# An antibody Fv against a Bacillus helix-turn-helix domain-containing protein

Target: MGKQFEELAKEALQRKKYAMERDNGLSGNAPIPHDLWRRLIPIAREYEKGNVAIAQLYTYLLAYVNGRSDNDRYMSAFPSTDKIAEETGIGRNRIARLANVLEAVGLLETAYDYTLSRRNKLYYPQYYSELSEGEIRRRLDDLYGQSP

Starting Fv (heavy chain H: and light chain L:, each numbered sequentially; target residues take no prefix): VH: DVQLQESGPSLVKPSQTLSLTCSVTGDSIIYAAWSWIRKFPGNRLEYMGYVDPSGVTFYNPSLKSRISITRDTSKNQYYLDLNSVTTEDTATYYCANGRLRYWGQGTLVTVSA VL: DIVLTQSPATLSVTPGNSVSLSCRASQSILPNLHWYQQKSHESPRLLIKFAAKLLSGIPSRFSGSGSGTDFTLSINSVETEDFGMYFCQQGISFPPTFGGGTKLEIK

The predicted pose of the binder on its target:
Amino acid sequence: MGKQFEELAKEALQRKKYAMERDNGLSGNAPIPHDLWRRLIPIAREYEKGNVAIAQLYTYLLAYVNGRSDNDRYMSAFPSTDKIAEETGIGRNRIARLANVLEAVGLLETAYDYTLSRRNKLYYPQYYSELSEGEIRRRLDDLYGQSP
Amino acid sequence: DVQLQESGPSLVKPSQTLSLTCSVTGDSIIYAAWSWIRKFPGNRLEYMGYVDPSGVTFYNPSLKSRISITRDTSKNQYYLDLNSVTTEDTATYYCANGRLRYWGQGTLVTVSA
Amino acid sequence: DIVLTQSPATLSVTPGNSVSLSCRASQSILPNLHWYQQKSHESPRLLIKFAAKLLSGIPSRFSGSGSGTDFTLSINSVETEDFGMYFCQQGISFPPTFGGGTKLEIK
């Protein structure tokens, strides 16, 4: 019992480490916070039922994060709005609103890169929200112009 | 609103362990990452490390294995232990959230014989 | 680690004049550069995130610019409350690192 179980546990741990550290094409992984579905989406849906789609945009952006998983809190993803729309099927105007909702709930930061003569939008998906429910509601109130 | 407060001894002898507590009020620590930063004499800031919402820790390599960050979610506190201190560890120690938006007031720790 | 070099080390200014503070990174950090103010006996206060995004409650005389390796914090018409230390901090690579600071003092 002890040795056979220990070997199975060692193998499972190694498979998890391998999956977490692969960096070749379509093999990467990113954690999704329980908070997304358990707290953040319910709050966002009070303002607009279609805000459930932040999960779609968020997981898409997580798939584009480049870098090492052991220090990823500052990594960026930068697909164009056209590429997001083409690959997800989300309308261009909805992408902007859903990104703003993700920012309001604390799962996304956006910024612009001006190193070229034109700006490029960067997305920094966050692995956790550090915002209290009160702060989230204040940000959503501002975004929607009033409370639900 | 989130508030952070450092506590612990202000004087530690060389070779001992520096131990600090950060008390967080206004929100639960289980939902975010929590950091320790220190400021040396001469105004140099050094990021020390953080603990994430799952309890996983990340440390500045400059501190090697001397640093430990832990938390007690039932007390809404997290802790810094820095082992084998020398006078070069004399600094003001700050706790802060993971994105360095909210900071404690800081506590000066002097390492002296 | 990514090195941030701030210049000048000290900047003396008469209130009402405008100033610019420089932060230069040892490699590209995109716009992932943040500015803090620290007055005597206070904790650092975040002024600007992501090079140019002014935090709520920060006076509009503060602004930030830059991307890649060269970044600037500008204060238009310095007020007496603005004197103190200013630090930049990169957030693209762990560990986060800070510049050595610029002391803004009265001339």
């Amino acid at each position: 019992m002890g040795k056979q179980f220990e070997e199975l546990a060692k193998e499972a741990l190694q498979r998890k480490k391998y999956a977490m550290e692969r960096d070749n094409g379509l093999s990467g992984n990113a954690p999704i916070p329980h908070d997304l579905w358990r707290r953040l989406i319910p709050i966002a849906r009070e303002y607009e039922k279609g805000n459930v789609a932040i999960a779609q945009l968020y997981t898409y952006l997580l798939a584009y994060v480049n870098g090492r998983s052991d220090n990823d809190r500052y990594m960026s993803a930068f697909p164009s709005t056209d590429k997001i729309a083409e690959e997800t099927g989300i309308g261009r105007n909805r992408i902007a609103r859903l990104a703003n909702v993700l920012e309001a709930v604390g799962l996304l930061e956006t910024a612009y890169d001006y190193t070229l003569s034109r700006r490029n939008k960067l997305y920094y998906p966050q692995y956790y929200s550090e915002l209290s429910e009160g702060e989230i509601r204040r940000r959503l109130d501002d975004l929607y112009g009033q409370s639900p | 609103d989130v508030q952070l407060q450092e506590s612990g001894p202000s004087l530690v002898k060389p070779s001992q362990t520096l131990s600090l507590t950060c008390s967080v009020t206004g929100d639960s620590i289980i939902y975010a990452a929590w950091s320790w930063i220190r400021k040396f004499p001469g105004n140099r800031l050094e990021y020390m490390g953080y603990v994430d919402p799952s309890g996983v820790t990340f440390y500045n390599p400059s501190l090697k294995s001397r640093i430990s960050i832990t938390r007690d979610t039932s007390k809404n506190q997290y802790y810094l232990d820095l082992n084998s201190v020398t006078t070069e560890d004399t600094a003001t120690y700050y706790c802060a959230n993971g994105r360095l938006r909210y900071w404690g007031q800081g506590t000066l720790v002097t390492v002296s014989a | 680690d990514i090195v941030l070099t701030q210049s000048p080390a000290t900047l003396s200014v008469t209130p009402g004049n405008s100033v610019s503070l420089s932060c230069r990174a040892s490699q590209s950090i995109l716009p992932n550069l943040h500015w803090y103010q620290q007055k005597s006996h206070e904790s650092p206060r975040l002024l600007i995130k992501f090079a140019a995004k002014l935090l709520s409650g920060i006076p509009s005389r503060f602004s930030g610019s830059g991307s890649g390796t060269d970044f600037t914090l500008s204060i238009n018409s310095v007020e007496t409350e603005d004197f103190g230390m200013y630090f930049c901090q990169q957030g693209i690579s762990f560990p986060p690192t800070f510049g050595g600071g610029t002391k803004l003092e009265i001339k």

All structures and outcomes here were computed, and no affinity was measured.

## The heavy loops and CDR-L1

In the first trial, H:Asp27Leu/H:Gly98Lys/L:Pro31Tyr left predicted association strongly disfavored relative to the starting design. H:Asp27 had rested against Ser132, the H:Gly98 backbone had hydrogen-bonded to Arg73, and L:Pro31 had lain against Ala111, Tyr112 and Leu122. No reliable complex emerged, so the cause could not be located.

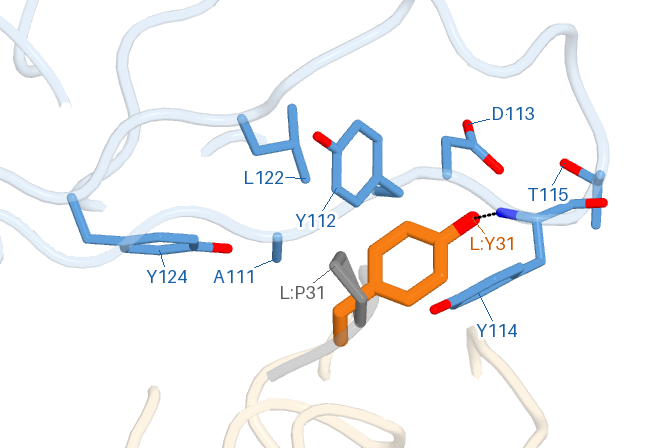
L:Pro31Tyr near Ala111, Tyr112 and Leu122, with the old side chain gray, the new one orange and target residues blue. Each close-up shows one of several predicted models, with close polar atoms joined by dashes; the text counts only contacts that most of the models share.

The starting design was next altered by H:Tyr31His/L:Leu30Gly. Its predicted grip tightened, and it became the current lead. Histidine, like tyrosine, only grazed the target, while glycine gave up the packing on Leu122. However, L:Ser28 gained a hydrogen bond to Asp72, and H:Asp1 a salt bridge with Arg138. A smaller, more flexible residue may have let CDR-L1 settle differently.

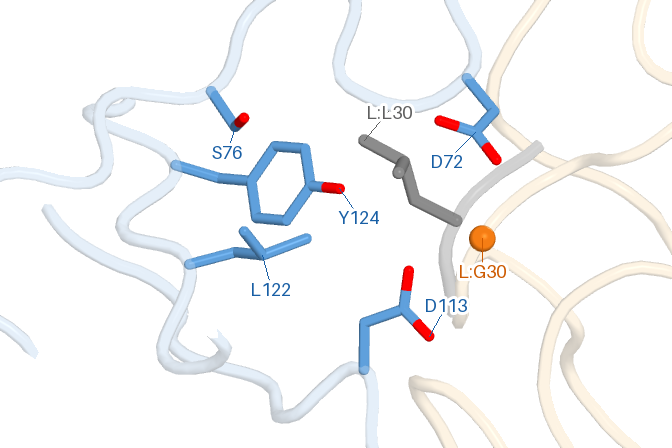
L:Leu30Gly near Asp72, Asp113 and Leu122.

With H:Gly26Thr/H:Tyr102His, modelled binding was essentially unaffected, and the current lead stayed. Threonine brushed Ser132 as glycine had, and histidine lost only faint contacts with Glu130, Leu131 and Glu135. Both positions appeared peripheral.

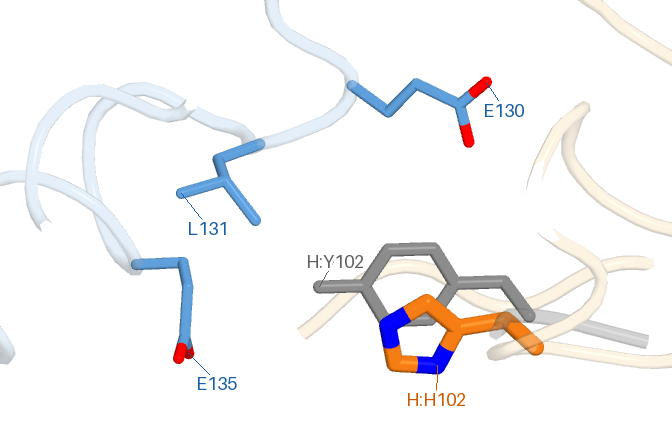
H:Tyr102His near Glu130, Leu131 and Glu135.

## Around Asp35, Glu109 and Glu130

Once H:His31Arg/H:Ala32Ser/H:Tyr102Glu was in the sequence, predicted affinity was higher, and this became the current lead. Arginine reached further than histidine and formed a salt bridge with helical Asp35, though close to the like-charged Arg39. Serine kept alanine's contact with Glu130 and added Tyr128, while H:Glu102 made no lasting contact. The gains in CDR-H1 plausibly outweighed the hydrogen bonds to Glu130 lost by H:Asn97 and H:Gly98.

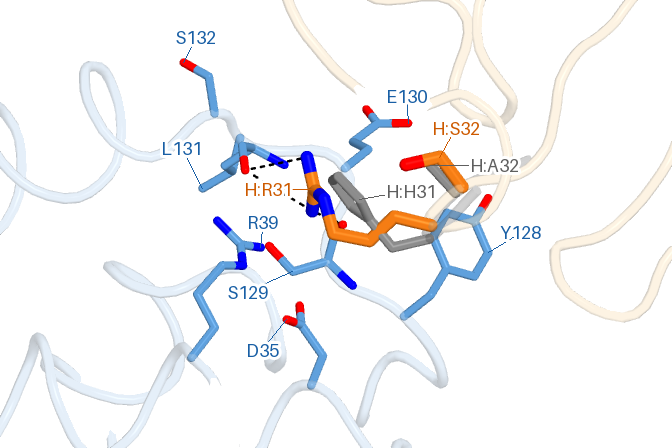
H:His31Arg/H:Ala32Ser near Asp35, Arg39, Tyr128 and Glu130.

The H:Ala33Pro/H:Arg101Tyr/H:Glu102Lys/L:Phe94Lys change seemed to help in the model and was carried forward. H:Arg101 had touched Glu130 but sat near the positive Arg139; neutral tyrosine removed that repulsion and hydrogen-bonded to Glu109. Proline preserved the packing on Tyr128, and neither lysine engaged the target steadily. H:Asn97 and H:Gly98 regained their bonds to Glu130, although L:Lys53 lost its salt bridge with Glu109. No single swap could be credited.

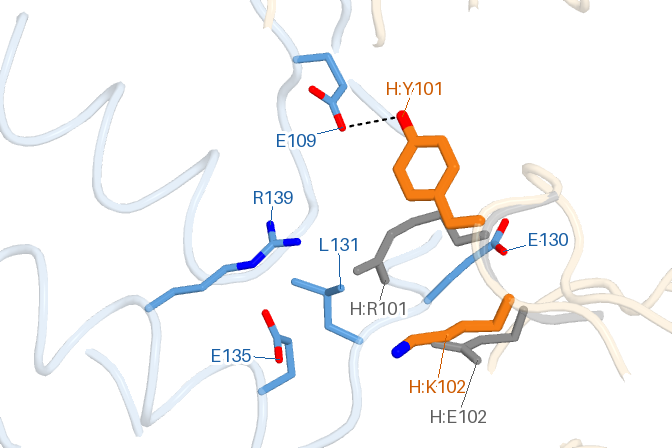
H:Arg101Tyr/H:Glu102Lys near Glu109, Glu130 and Arg139.

## The center of CDR-H3

For the binder carrying H:Asp52Ser/H:Arg99Ser/L:Ser28Leu/L:Ile29Leu, predicted association was heavily disfavored relative to the current lead. H:Arg99 had paired with Glu109, hydrogen-bonded to Gln126, and lain against Gln126 and Glu130. Short, neutral serine bonded only to Glu130, and the H:Tyr101 bond to Glu109 also vanished. The other swaps involved marginal contacts with Tyr128 and Asp72, making the missing arginine the likeliest cause.

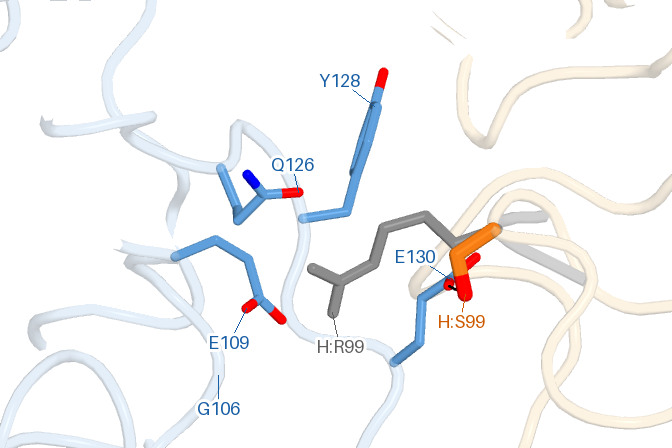
H:Arg99Ser near Glu109, Gln126 and Glu130.

The current lead was then altered by H:Ser32Tyr/H:Gly98Asn/H:Arg99Lys/L:Gly30Lys. Its computed grip loosened greatly, and no dependable pose remained. Lysine at H:99 kept the charge but lacked arginine's broad hydrogen-bonding group. The other swaps enlarged small residues beside Tyr128, Glu130 and Asp72, so crowding was also possible.

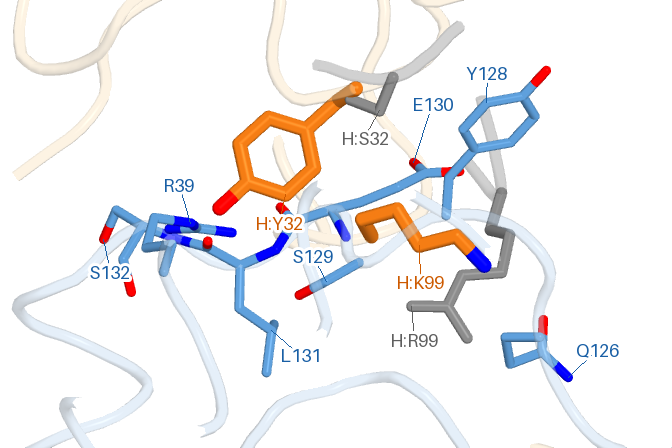
H:Arg99Lys/H:Ser32Tyr laid onto the earlier design's pose, near Gln126, Tyr128 and Glu130.

With H:Arg99Thr/H:Tyr101Arg/L:Gly30Leu/L:Lys53Leu, predicted binding suffered severely. The model could not place this variant with confidence. The swaps removed two side chains that had bonded to Glu109, along with L:Lys53, which had paired with Glu103 and hydrogen-bonded to Thr110. Neither threonine nor leucine could replace a salt bridge.

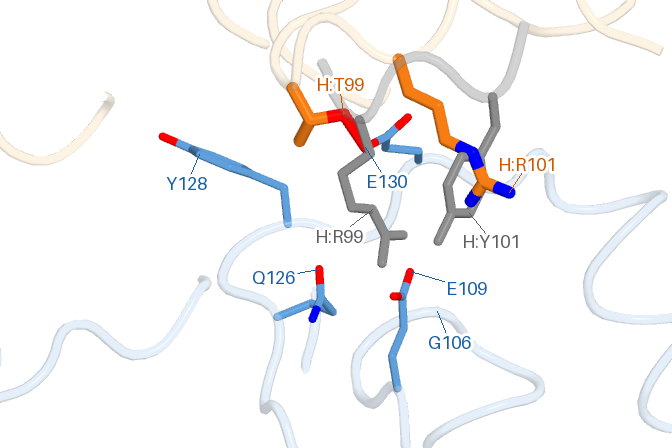
H:Arg99Thr/H:Tyr101Arg near Glu109, Gln126 and Glu130.

Once H:Gly98Lys/H:Arg99Tyr/L:Gly30Ser/L:Phe50Ile was introduced, expected affinity was far lower, again without a trustworthy pose. Tyrosine offered no positive charge to Glu109, and isoleucine removed a ring that had rested on Glu109, Ala111 and Tyr124. Every variant with a side chain at H:98 lost its pose, suggesting that this backbone contact needed glycine, though other swaps were always present.

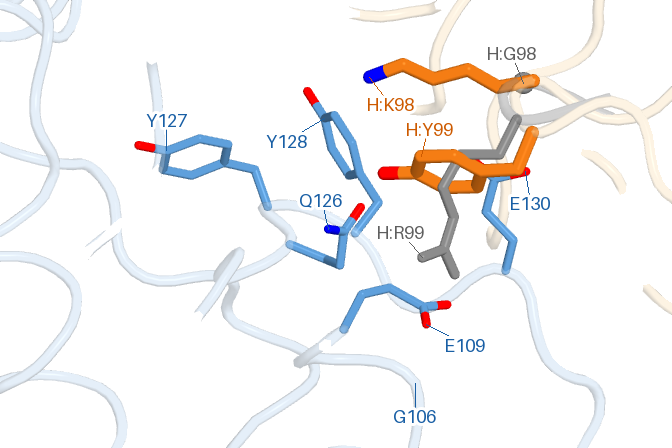
H:Arg99Tyr/H:Gly98Lys laid onto the earlier design's pose, near Glu109, Gln126 and Glu130.

## The Tyr128–Glu130 loop

The H:Ser32Gly/H:Pro33Thr/H:Asn97Ser change seemed to hurt predicted binding badly. Glycine lost serine's packing on Tyr128 and Glu130, and H:Ser97 scarcely reached Glu130, to which asparagine had hydrogen-bonded. Threonine kept proline's contact with Tyr128 and added a hydrogen bond, apparently too little to compensate.

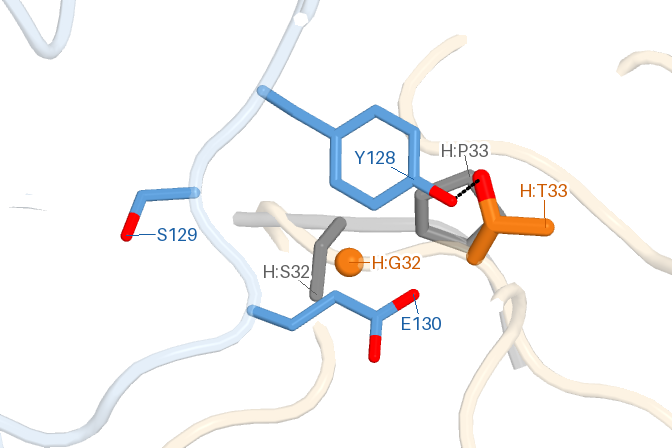
H:Pro33Thr/H:Ser32Gly near Tyr128, Ser129 and Glu130.

For the binder carrying H:Ser32Trp/H:Asn97Lys/L:Asn32Trp, modelled association was strongly disfavored, and no credible complex formed. The original residues had fitted against Tyr128, Glu130 and, for L:Asn32, Tyr124, both asparagines making hydrogen bonds. The larger replacements may not have had room, even though lysine complemented Glu130 in charge.

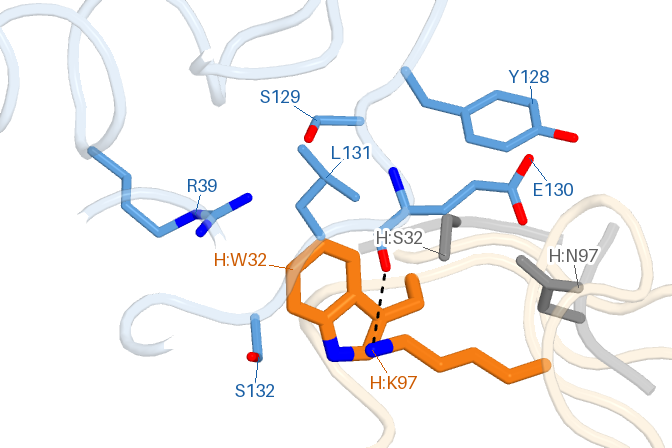
H:Ser32Trp/H:Asn97Lys near Tyr128, Ser129 and Glu130.

## The light chain and the target's strands

The current lead was altered by L:Ser28Asn/L:Ile29Phe/L:Gly30Arg. Its predicted grip loosened. All three positions had only skimmed Asp72; now the first two made no stable contact, while arginine paired with Asp113 and leaned on Leu122. Meanwhile L:Pro31 lost its packing on Tyr124 and L:Asn32 its hydrogen bond to it, suggesting that the new salt bridge came at the expense of the loop's fit.

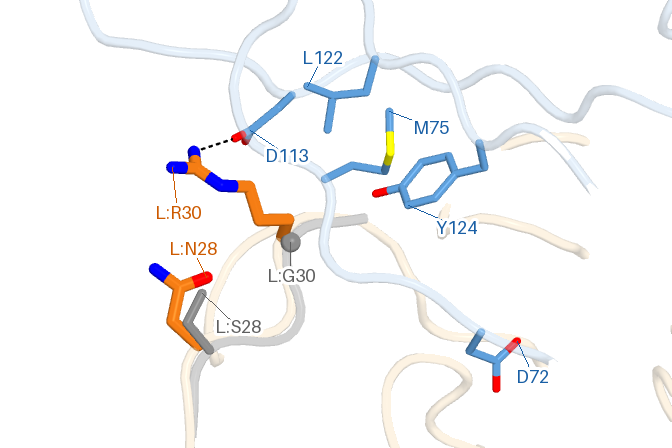
L:Gly30Arg/L:Ser28Asn near Asp72, Asp113, Leu122 and Tyr124.

With H:Asp52Glu/L:Ser28Thr/L:Phe50Ile, computed binding suffered. Glutamate stayed at the fringe of Tyr128, and threonine gained contact with Asn71 and a hydrogen bond to Asp72. Isoleucine, however, retained only Glu109 among phenylalanine's partners, losing Ala111 and Tyr124. A flat ring probably covered this strand surface better than a branched chain.

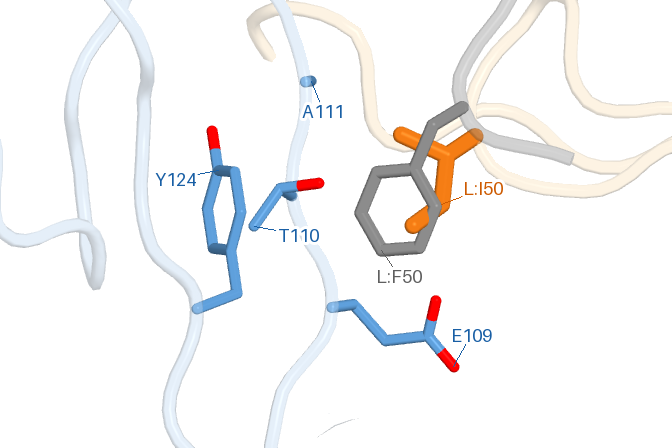
L:Phe50Ile near Glu109, Ala111 and Tyr124.

Once H:Asp27Phe/L:Gln27Lys/L:Pro31Tyr/L:Phe50Leu was in place, predicted affinity was lower. H:Phe27 extended its contacts from Ser132 to Glu130 and Leu131, while L:27 stayed clear of the target. L:Tyr31 hydrogen-bonded to Asp113 and the Tyr114 backbone but gave up Ala111 and Tyr124. L:Leu50 also lost Ala111, and L:Asn32 left Tyr124. Again, new contacts elsewhere apparently failed to offset a poorer hold on the strands.

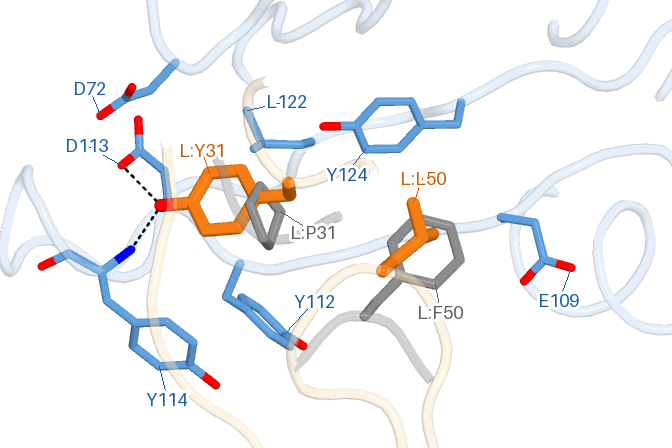
L:Pro31Tyr/L:Phe50Leu near Glu109, Asp113, Leu122 and Tyr124.

## What the target asks of a binder

The best design came from the fifth trial and was predicted to bind far better than the start, with a confidently modelled interface. It carried H:Tyr31Arg/H:Ala32Ser/H:Ala33Pro/H:Arg101Tyr/H:Tyr102Lys/L:Leu30Gly/L:Phe94Lys.

Final sequence: VH: DVQLQESGPSLVKPSQTLSLTCSVTGDSIIRSPWSWIRKFPGNRLEYMGYVDPSGVTFYNPSLKSRISITRDTSKNQYYLDLNSVTTEDTATYYCANGRLYKWGQGTLVTVSA VL: DIVLTQSPATLSVTPGNSVSLSCRASQSIGPNLHWYQQKSHESPRLLIKFAAKLLSGIPSRFSGSGSGTDFTLSINSVETEDFGMYFCQQGISKPPTFGGGTKLEIK

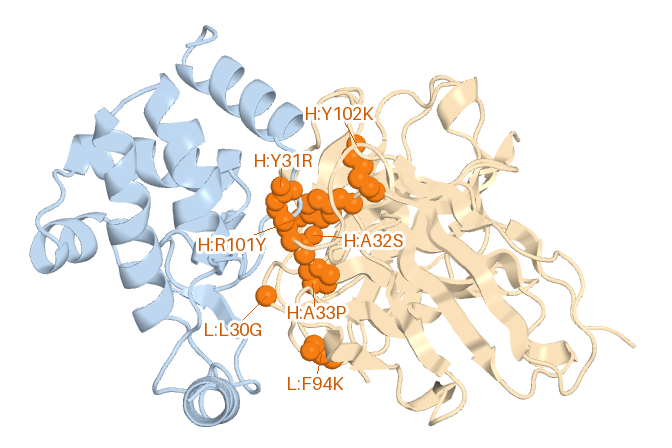
The final complex, with the target pale blue, the binder pale orange and side chains that differ from the start as orange spheres.

The predictions favored positive charges and hydrogen-bond donors facing the target's glutamates: H:Arg99, H:Tyr101 and L:Lys49 at Glu109, L:Lys53 at Glu103, and H:Asn97 and the H:Gly98 backbone at Glu130. Compact residues at H:32 and H:33 suited the Tyr128 loop. On the strands, the aromatic L:Phe50 and compact L:Pro31 covered Ala111 and Tyr124, while L:Asn32 hydrogen-bonded to Tyr124. H:102 tolerated varied side chains, and the value of H:Arg31 was uncertain, since its Asp35 salt bridge did not persist in the final model.

Because swaps always came in groups, these preferences remained inferences. The predictions argued against replacing H:Arg99 or H:Gly98, putting bulk at H:32 or L:30, shortening H:Asn97, and trading contact with Ala111 and Tyr124 for new bonds at the rim.